# Side-chain changes in a nanobody designed against a DUF2199 protein

The target was a DUF2199 domain-containing protein from Bacteroidota, possibly just one domain of it.

Target sequence: MIEGFTCSRCGEFHEKIPMCFGAEYPDYYFSVSPEERATRIEYLDDLCVVDEEHFFIRARIKIPVIDSDEVFCWNVWTSLSEKNFVRTNVLWNDPKRVNEPAYFGWLQTVLPGYPSTPNIRTMVHTQSVGTIPRVEVIEEGHPLTLEQENGITWERVIELAEIAMHGE

Starting nanobody, numbered sequentially along the chain: EVQLVESGGGLVQPGGSLRLSCTASGMIYDISLMGWYRQAPGNQRELAATILRRTLALYADSVKGRFTISRDKNTVYLQMNSLKPEDTAVYYCHLQDPQESLPRPDYWGQGTQVTVSS

Here is the predicted structure of the unmutated complex.
């Protein structure tokens, strides 16, 4: 579908547009000094617990691309309540987990190309076993919410990709 | 390699109490689930109680208020009070080890018979 584009930041032609970008850690992780992380944080690929009281899960925001069947993705972190964190872990291998209601959470990833994204409101939708949750952004009036709801143009995809690759 | 060593169980009259214990050998994460599933003859294995970390417990509705799960590091305990004949089952210690990929491996104990008979 997308063949490539000339990058406005570096001037070079990129043969493929990366359609998914993300963060390795929840934003709250960085509030703990590097020296204290080993004792205060339990971190796994998809899960993070800070101070035995703050619970985070890795998830994905999908944004439709207008006039295309492709999607632009942000790999993000979101918080979960203690109850929902326990529930998620209990159901980790259970194929019936697709029937779970959405869980409220606070976004824990800085997304370039948007105004302040940490701590905006989300709903976390459990996916089939083997797939990380999908995030629905529900922060009223926020550009990310509007873009996820309405989709984005190819021009916007390129803009976001350039910022993510070069501006960070 | 994780191994689960169970103890407890036995025959008890209705209204009685039993305490099960299970110790996991080897390295386990604090996030891991430890708990108990049970299986009565002719039925599917079902969750009785599980605990994430030290304090984050979940109970089946049928045992809530009567069973208490607790955990000290690698050892999980199930205090079973006010036992009923319908609690009769083989109780299996369960450990779900968190992995970097999905799904997570499950580990099971050998099973301990609990019989509640008048």
């Amino acid at each position: 579908m997308i063949e490539g584009f000339t990058c406005s930041r570096c001037g070079e032609f990129h043969e493929k547009i990366p359609m998914c970008f993300g963060a390795e850690y929840p934003d709250y992780y960085f509030s703990v000094s590097p020296e204290e992380r080993a004792t205060r944080i339990e971190y796994l690929d998809d899960l993070c617990v800070v101070d035995e009281e703050h619970f985070f899960i890795r998830a994905r925001i999908k944004i439709p691309v207008i006039d295309s069947d492709e999607v632009f993705c942000w790999n993000v972190w979101t918080s979960l309540s203690e109850k929902n964190f326990v529930r998620t872990n209990v159901l980790w291998n259970d194929p019936k987990r697709v029937n779970e209601p959405a869980y409220f959470g606070w976004l824990q990833t800085v997304l370039p190309g948007y105004p302040s994204t940490p701590n905006i409101r989300t709903m976390v939708h459990t996916q089939s076993v083997g797939t990380i949750p999908r995030v629905e952004v529900i922060e009223e009036g926020h550009p990310l919410t509007l873009e996820q709801e309405n989709g984005i143009t190819w021009e916007r995809v390129i803009e976001l990709a350039e910022i993510a690759m070069h501006g960070e | 390699e994780v191994q689960l060593v169970e103890s407890g169980g036995g025959l008890v009259q209705p209204g009685g109490s039993l305490r099960l214990s299970c110790t996991a050998s080897g390295m386990i994460y604090d996030i891991s689930l430890m708990g108990w599933y049970r299986q009565a003859p002719g039925n599917q294995r079902e969750l009785a109680a599980t605990i994430l970390r030290r304090t984050l417990a979940l109970y089946a509705d049928s045992v809530k208020g009567r069973f208490t799960i607790s955990r000290d590091k690698n050892t999980v305990y199930l205090q079973m009070n006010s036992l009923k004949p319908e609690d009769t089952a083989v109780y299996y210690c369960h450990l779900q080890d968190p992995q970097e990929s999905l799904p997570r491996p499950d580990y099971w104990g050998q099973g301990t018979q609990v019989t509640v008979s008048s």

All structures and binding effects described here were computed rather than measured.

## 1. Binder positions 33, 55 and 56

Arginine in place of Leu33, leucine in place of Thr55 and tyrosine in place of Leu56 produced far looser predicted binding than the parent, here the starting nanobody. No reliable complex emerged. Leu33 in CDR1 had rested against target Asn89 and Val90, and Leu56 in CDR2 against target Phe55, Glu82 and Val86, while Thr55 had no stable contact. Larger side chains may have crowded these sites.

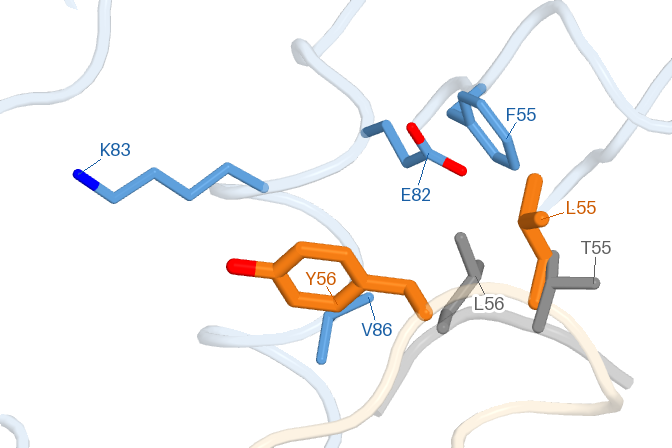
Binder Leu56 to tyrosine and Thr55 to leucine, overlaid on the parent's pose near target Phe55, Glu82 and Val86, with old side chains gray, new ones orange and target residues blue. Throughout, dashed lines are the polar contacts of just the one model drawn; some don't hold up in repeat predictions, and the text doesn't count them.

## 2. Binder positions 50 and 102

Tryptophan in place of Thr50, with asparagine in place of Leu102, made the modelled binder stick less tightly. The tryptophan leaned on target Val90, which threonine had only grazed. In CDR3, however, asparagine kept leucine's contact with target Gly130 but lost target Trp92, and binder Ile31 left target Val49. These nonpolar losses may have outweighed the gains.

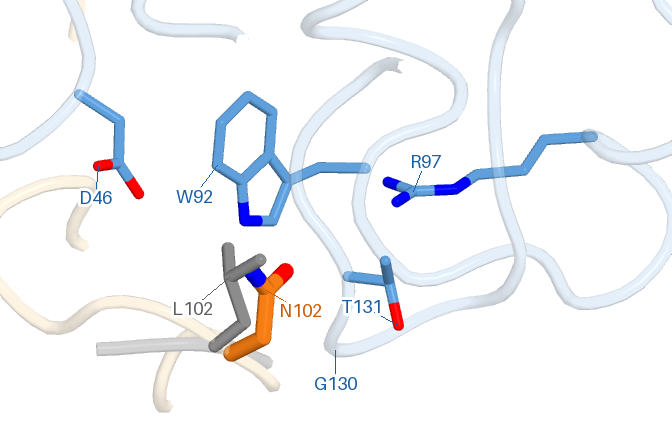
Binder Leu102 to asparagine, with target Trp92 and Gly130.

## 3. Binder positions 52 and 103

Tyrosine in place of Leu52 and asparagine in place of Pro103 gave a variant predicted to bind far worse than the parent. Its placement was uncertain. Leu52 had nestled against target Phe85, Val86 and Asn89, a helical surface perhaps too close for a ring. Pro103 had only brushed the target but may have shaped CDR3.

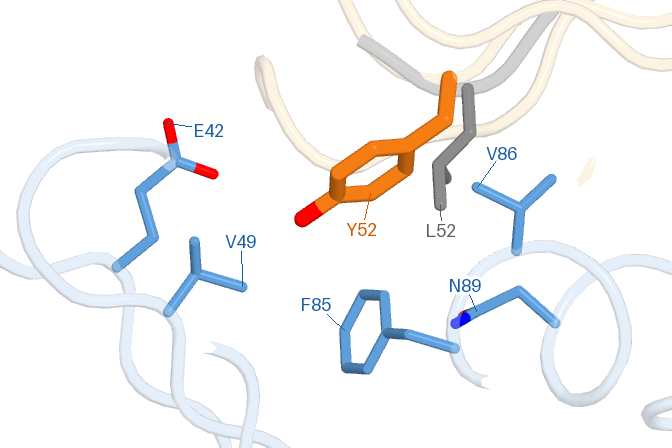
Binder Leu52 to tyrosine, with target Phe85, Val86 and Asn89.

## 4. Binder positions 30, 53 and 104

Lysine in place of both Asp30 and Arg53, with threonine in place of Arg104, produced much looser computed binding. The complex could not be modelled with confidence. Lysine at 30 removed a negative charge beside target Glu42, but Arg53 had formed salt bridges with target Glu42 and Glu52. Arg104 had hydrogen-bonded to target Asn89, lain against Trp92 and bonded through backbone to Asn93, and threonine probably lacked its reach.

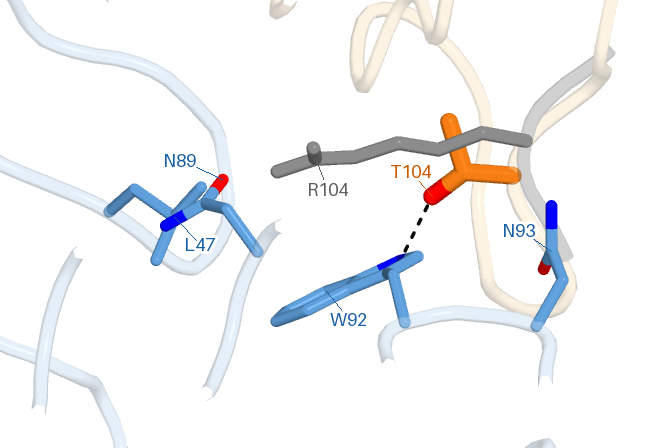
Binder Arg104 to threonine, with target Asn89, Trp92 and Asn93.

## 5. Binder positions 29, 33 and 104

Tryptophan in place of Tyr29, phenylalanine in place of Leu33 and tyrosine in place of Arg104 were predicted to make the binder stick far less tightly. No dependable arrangement was found. Tyr29 had covered target Leu44, and the other two had flanked target Asn89. Rigid rings may have fitted poorly where flexible chains had been.

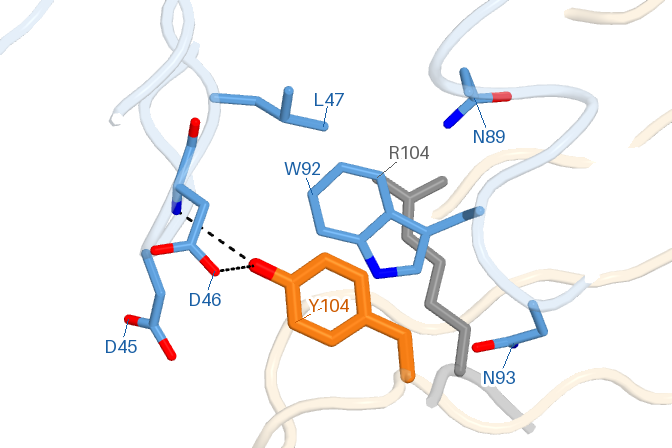
Binder Arg104 to tyrosine, with target Asn89, Trp92 and Asn93.

## 6. Binder positions 56 and 104

With phenylalanine in place of Leu56 and methionine in place of Arg104, the variant was far inferior to the parent in predicted binding. Its contacts remained unresolved. Methionine is long, but lacks the polar tip that arginine offered target Asn89. Phenylalanine, like tyrosine earlier, may have been too bulky beside target Phe55.

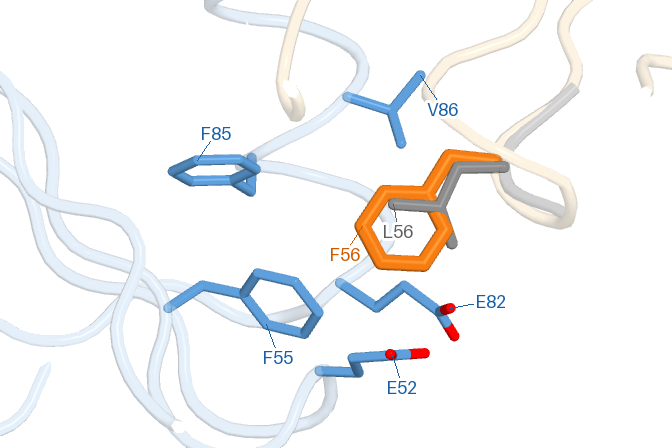
Binder Leu56 to phenylalanine, overlaid on the parent's pose near target Phe55, Glu82 and Val86.

## 7. Binder positions 33 and 53

Phenylalanine in place of Leu33 and asparagine in place of Arg53 produced far weaker predicted binding. The variant found no convincing position on the target. Asparagine was probably too short to reach target Glu42 and Glu52, and crowding at 33 was again plausible.

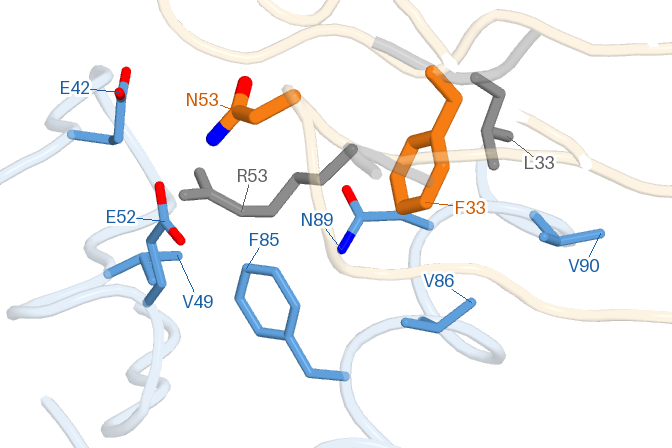
Binder Leu33 to phenylalanine and Arg53 to asparagine, with target Glu42, Glu52, Asn89 and Val90.

## 8. Binder positions 57, 58 and 103

Threonine in place of Ala57, glutamate in place of Leu58 and leucine in place of Pro103 made the modelled binder stick more tightly. Glu58 kept leucine's contact with target Val90 and added a salt bridge to target Arg87. Thr57 and Leu103 touched the target only lightly, while binder Leu102 traded packing against target Trp92 for a backbone hydrogen bond. The charge pair was a plausible, though not isolated, cause. This variant became the parent.

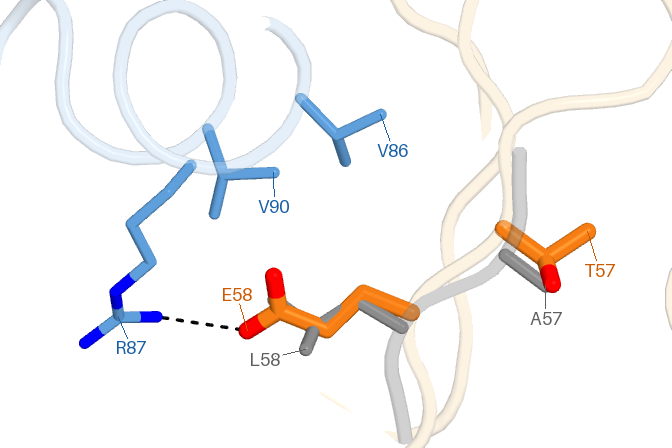
Binder Leu58 to glutamate and Ala57 to threonine, with target Val86, Arg87 and Val90.

## 9. Binder position 52

Isoleucine in place of Leu52 was, by itself, superior to the parent in predicted binding. It retained target Val86 and Asn89 but gave up Phe85, which binder Leu56 now reached. Binder Arg53 also regained a salt bridge to target Glu52. Branching nearer the backbone may have let CDR2 settle better against the helix. The change was kept.

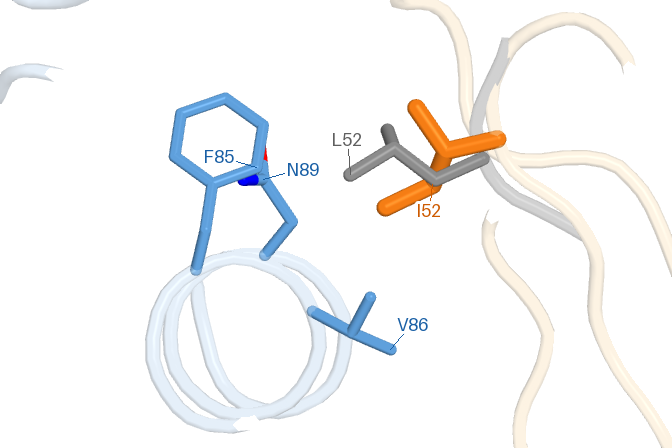
Binder Leu52 to isoleucine, with target Phe85, Val86 and Asn89.

## 10. Binder positions 31 and 106

Leucine in place of Ile31 and glutamate in place of Asp106 produced tighter computed binding. Leu31 still lay against target Glu42 and Leu44, but exchanged Leu47 and Phe85 for Val49, and CDR1 lost backbone hydrogen bonding to Glu42. The longer Glu106 preserved the hydrogen bond to target Asn93 and also packed against it. These mixed shifts did not clearly explain the gain. Both changes were carried forward.

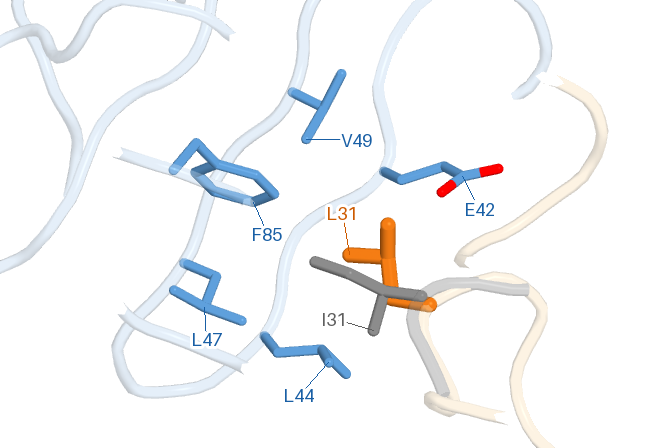
Binder Ile31 to leucine, with target Glu42, Leu44, Leu47, Val49 and Phe85.

## 11. Binder positions 55 and 98

Arginine in place of Thr55 and glutamate in place of Pro98 were expected to make the binder stick less tightly. This was despite Arg55 forming a salt bridge with target Glu82, which threonine had merely skimmed, and a hydrogen bond to the backbone of target Glu52. Glu98 kept proline's contact with target Leu44, but binder Tyr29 lost that residue. A carboxylate may have suited this nonpolar spot, next to target Asp45 and Asp46, poorly.

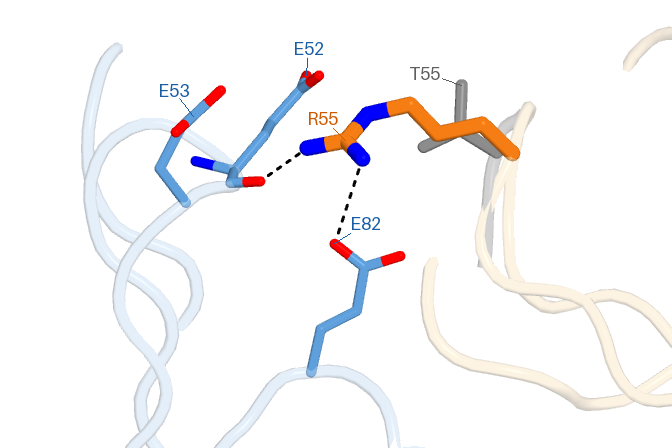
Binder Thr55 to arginine, with target Glu52, Glu53 and Glu82.

## 12. Binder positions 33 and 53

Valine in place of Leu33 and tyrosine in place of Arg53 were predicted to make the binder superior to the parent. Val33 touched target Asn89 rather than Val90, which binder Thr50 took up. Tyr53 gave up arginine's salt bridges, but hydrogen-bonded to target Glu42 and lay against Val49 and Glu52. Binder Leu31 shifted onto target Leu47 and Phe85. Reach and packing at 53 apparently mattered more than charge, although valine's share was unknown. This variant became the parent.

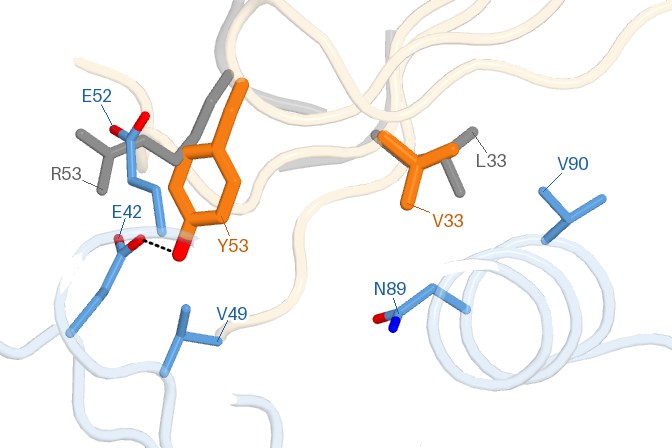
Binder Arg53 to tyrosine and Leu33 to valine, with target Glu42, Val49, Glu52, Asn89 and Val90.

## 13. Binder positions 56 and 100

Alanine in place of Leu56 and asparagine in place of Glu100 produced looser predicted binding. Alanine still met target Phe55 and Glu82 but fell short of Phe85 and Val86, probably leaving that hydrophobic site underfilled. Binder Leu31 also lost target Leu44 and Phe85. Position 100 made only glancing contact in either form.

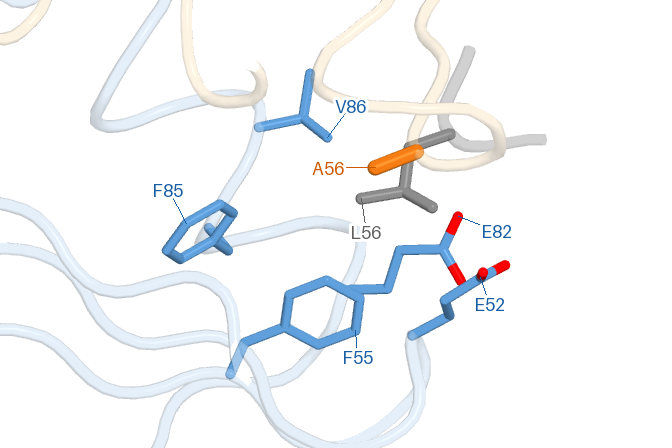
Binder Leu56 to alanine, with target Phe55, Glu82, Phe85 and Val86.

## 14. Binder positions 56 and 98

Alanine in place of Leu56 and glutamate in place of Pro98 made the modelled binder stick far less tightly. No trustworthy complex resulted. Each change had already appeared in a weaker variant, and together they may have disturbed both the site around target Phe85 and the one at target Leu44.

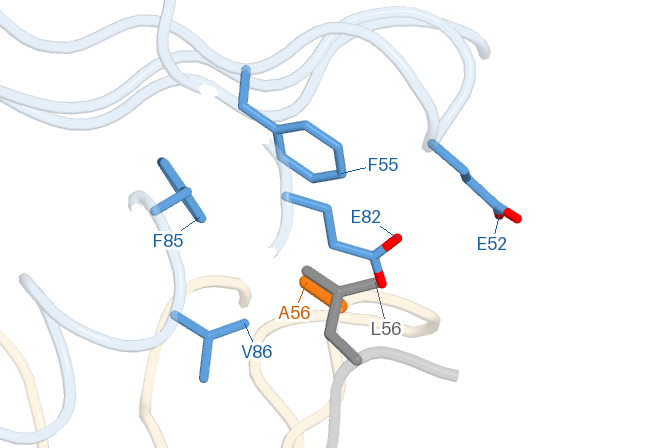
Binder Leu56 to alanine, with target Phe55, Glu82, Phe85 and Val86.

## 15. Binder positions 55 and 96

Arginine in place of Thr55 and methionine in place of Gln96 left the variant about on par with the parent in predicted binding. This time Arg55 hardly reached target Glu82. Met96 lost glutamine's hydrogen bond to the backbone of target Asn89 and only grazed the surrounding residues. The result hinted that Glu98, more than Arg55, had hurt variant 11. The parent was retained.

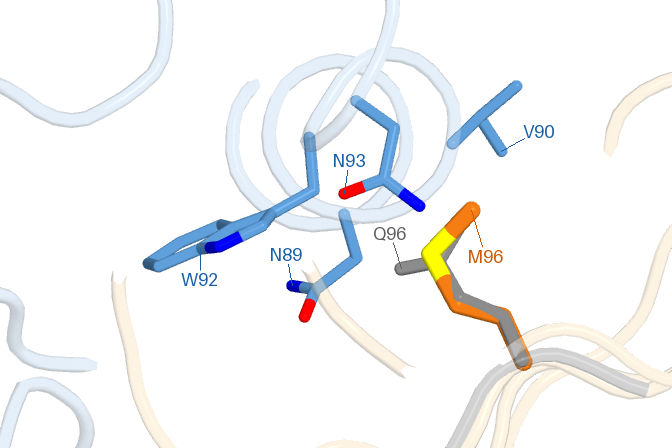
Binder Gln96 to methionine, with target Asn89, Val90, Trp92 and Asn93.

## What the predictions favored

The best design was variant 12, which also carried the changes from variants 8, 9 and 10. It had a confidently modelled interface and was predicted to bind far better than the starting nanobody.

Final sequence: EVQLVESGGGLVQPGGSLRLSCTASGMIYDLSVMGWYRQAPGNQRELAATIIYRTLTEYADSVKGRFTISRDKNTVYLQMNSLKPEDTAVYYCHLQDPQESLLRPEYWGQGTQVTVSS

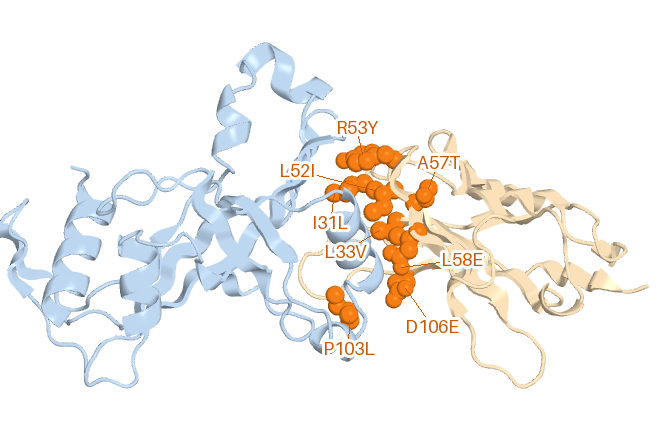
The final complex, with the target pale blue, the binder pale orange and side chains that differ from the start as orange spheres.

The predictions favored medium aliphatic side chains on the target's hydrophobic surface and along its helix. Binder Leu31 covered target Leu44, Leu47 and Phe85, binder Leu56 covered target Phe55, Phe85 and Val86, and binder Val33 and Ile52 lay against target Asn89. Binder Tyr29 and Pro98 added cover for target Leu44.

Around this core, they favored polar groups with sufficient reach: binder Tyr53 for target Glu42, binder Glu58 for target Arg87, binder Arg104 for target Asn89 and Trp92, and binder Glu106 for target Asn93.

They disfavored variants with rings at binder positions 33, 52 or 56, arginine at 33, alanine at 56, lysine or asparagine at 53, glutamate at 98, or any tested replacement of Arg104. Only isoleucine at 52 was tested alone, so the other preferences were inferred from combined changes.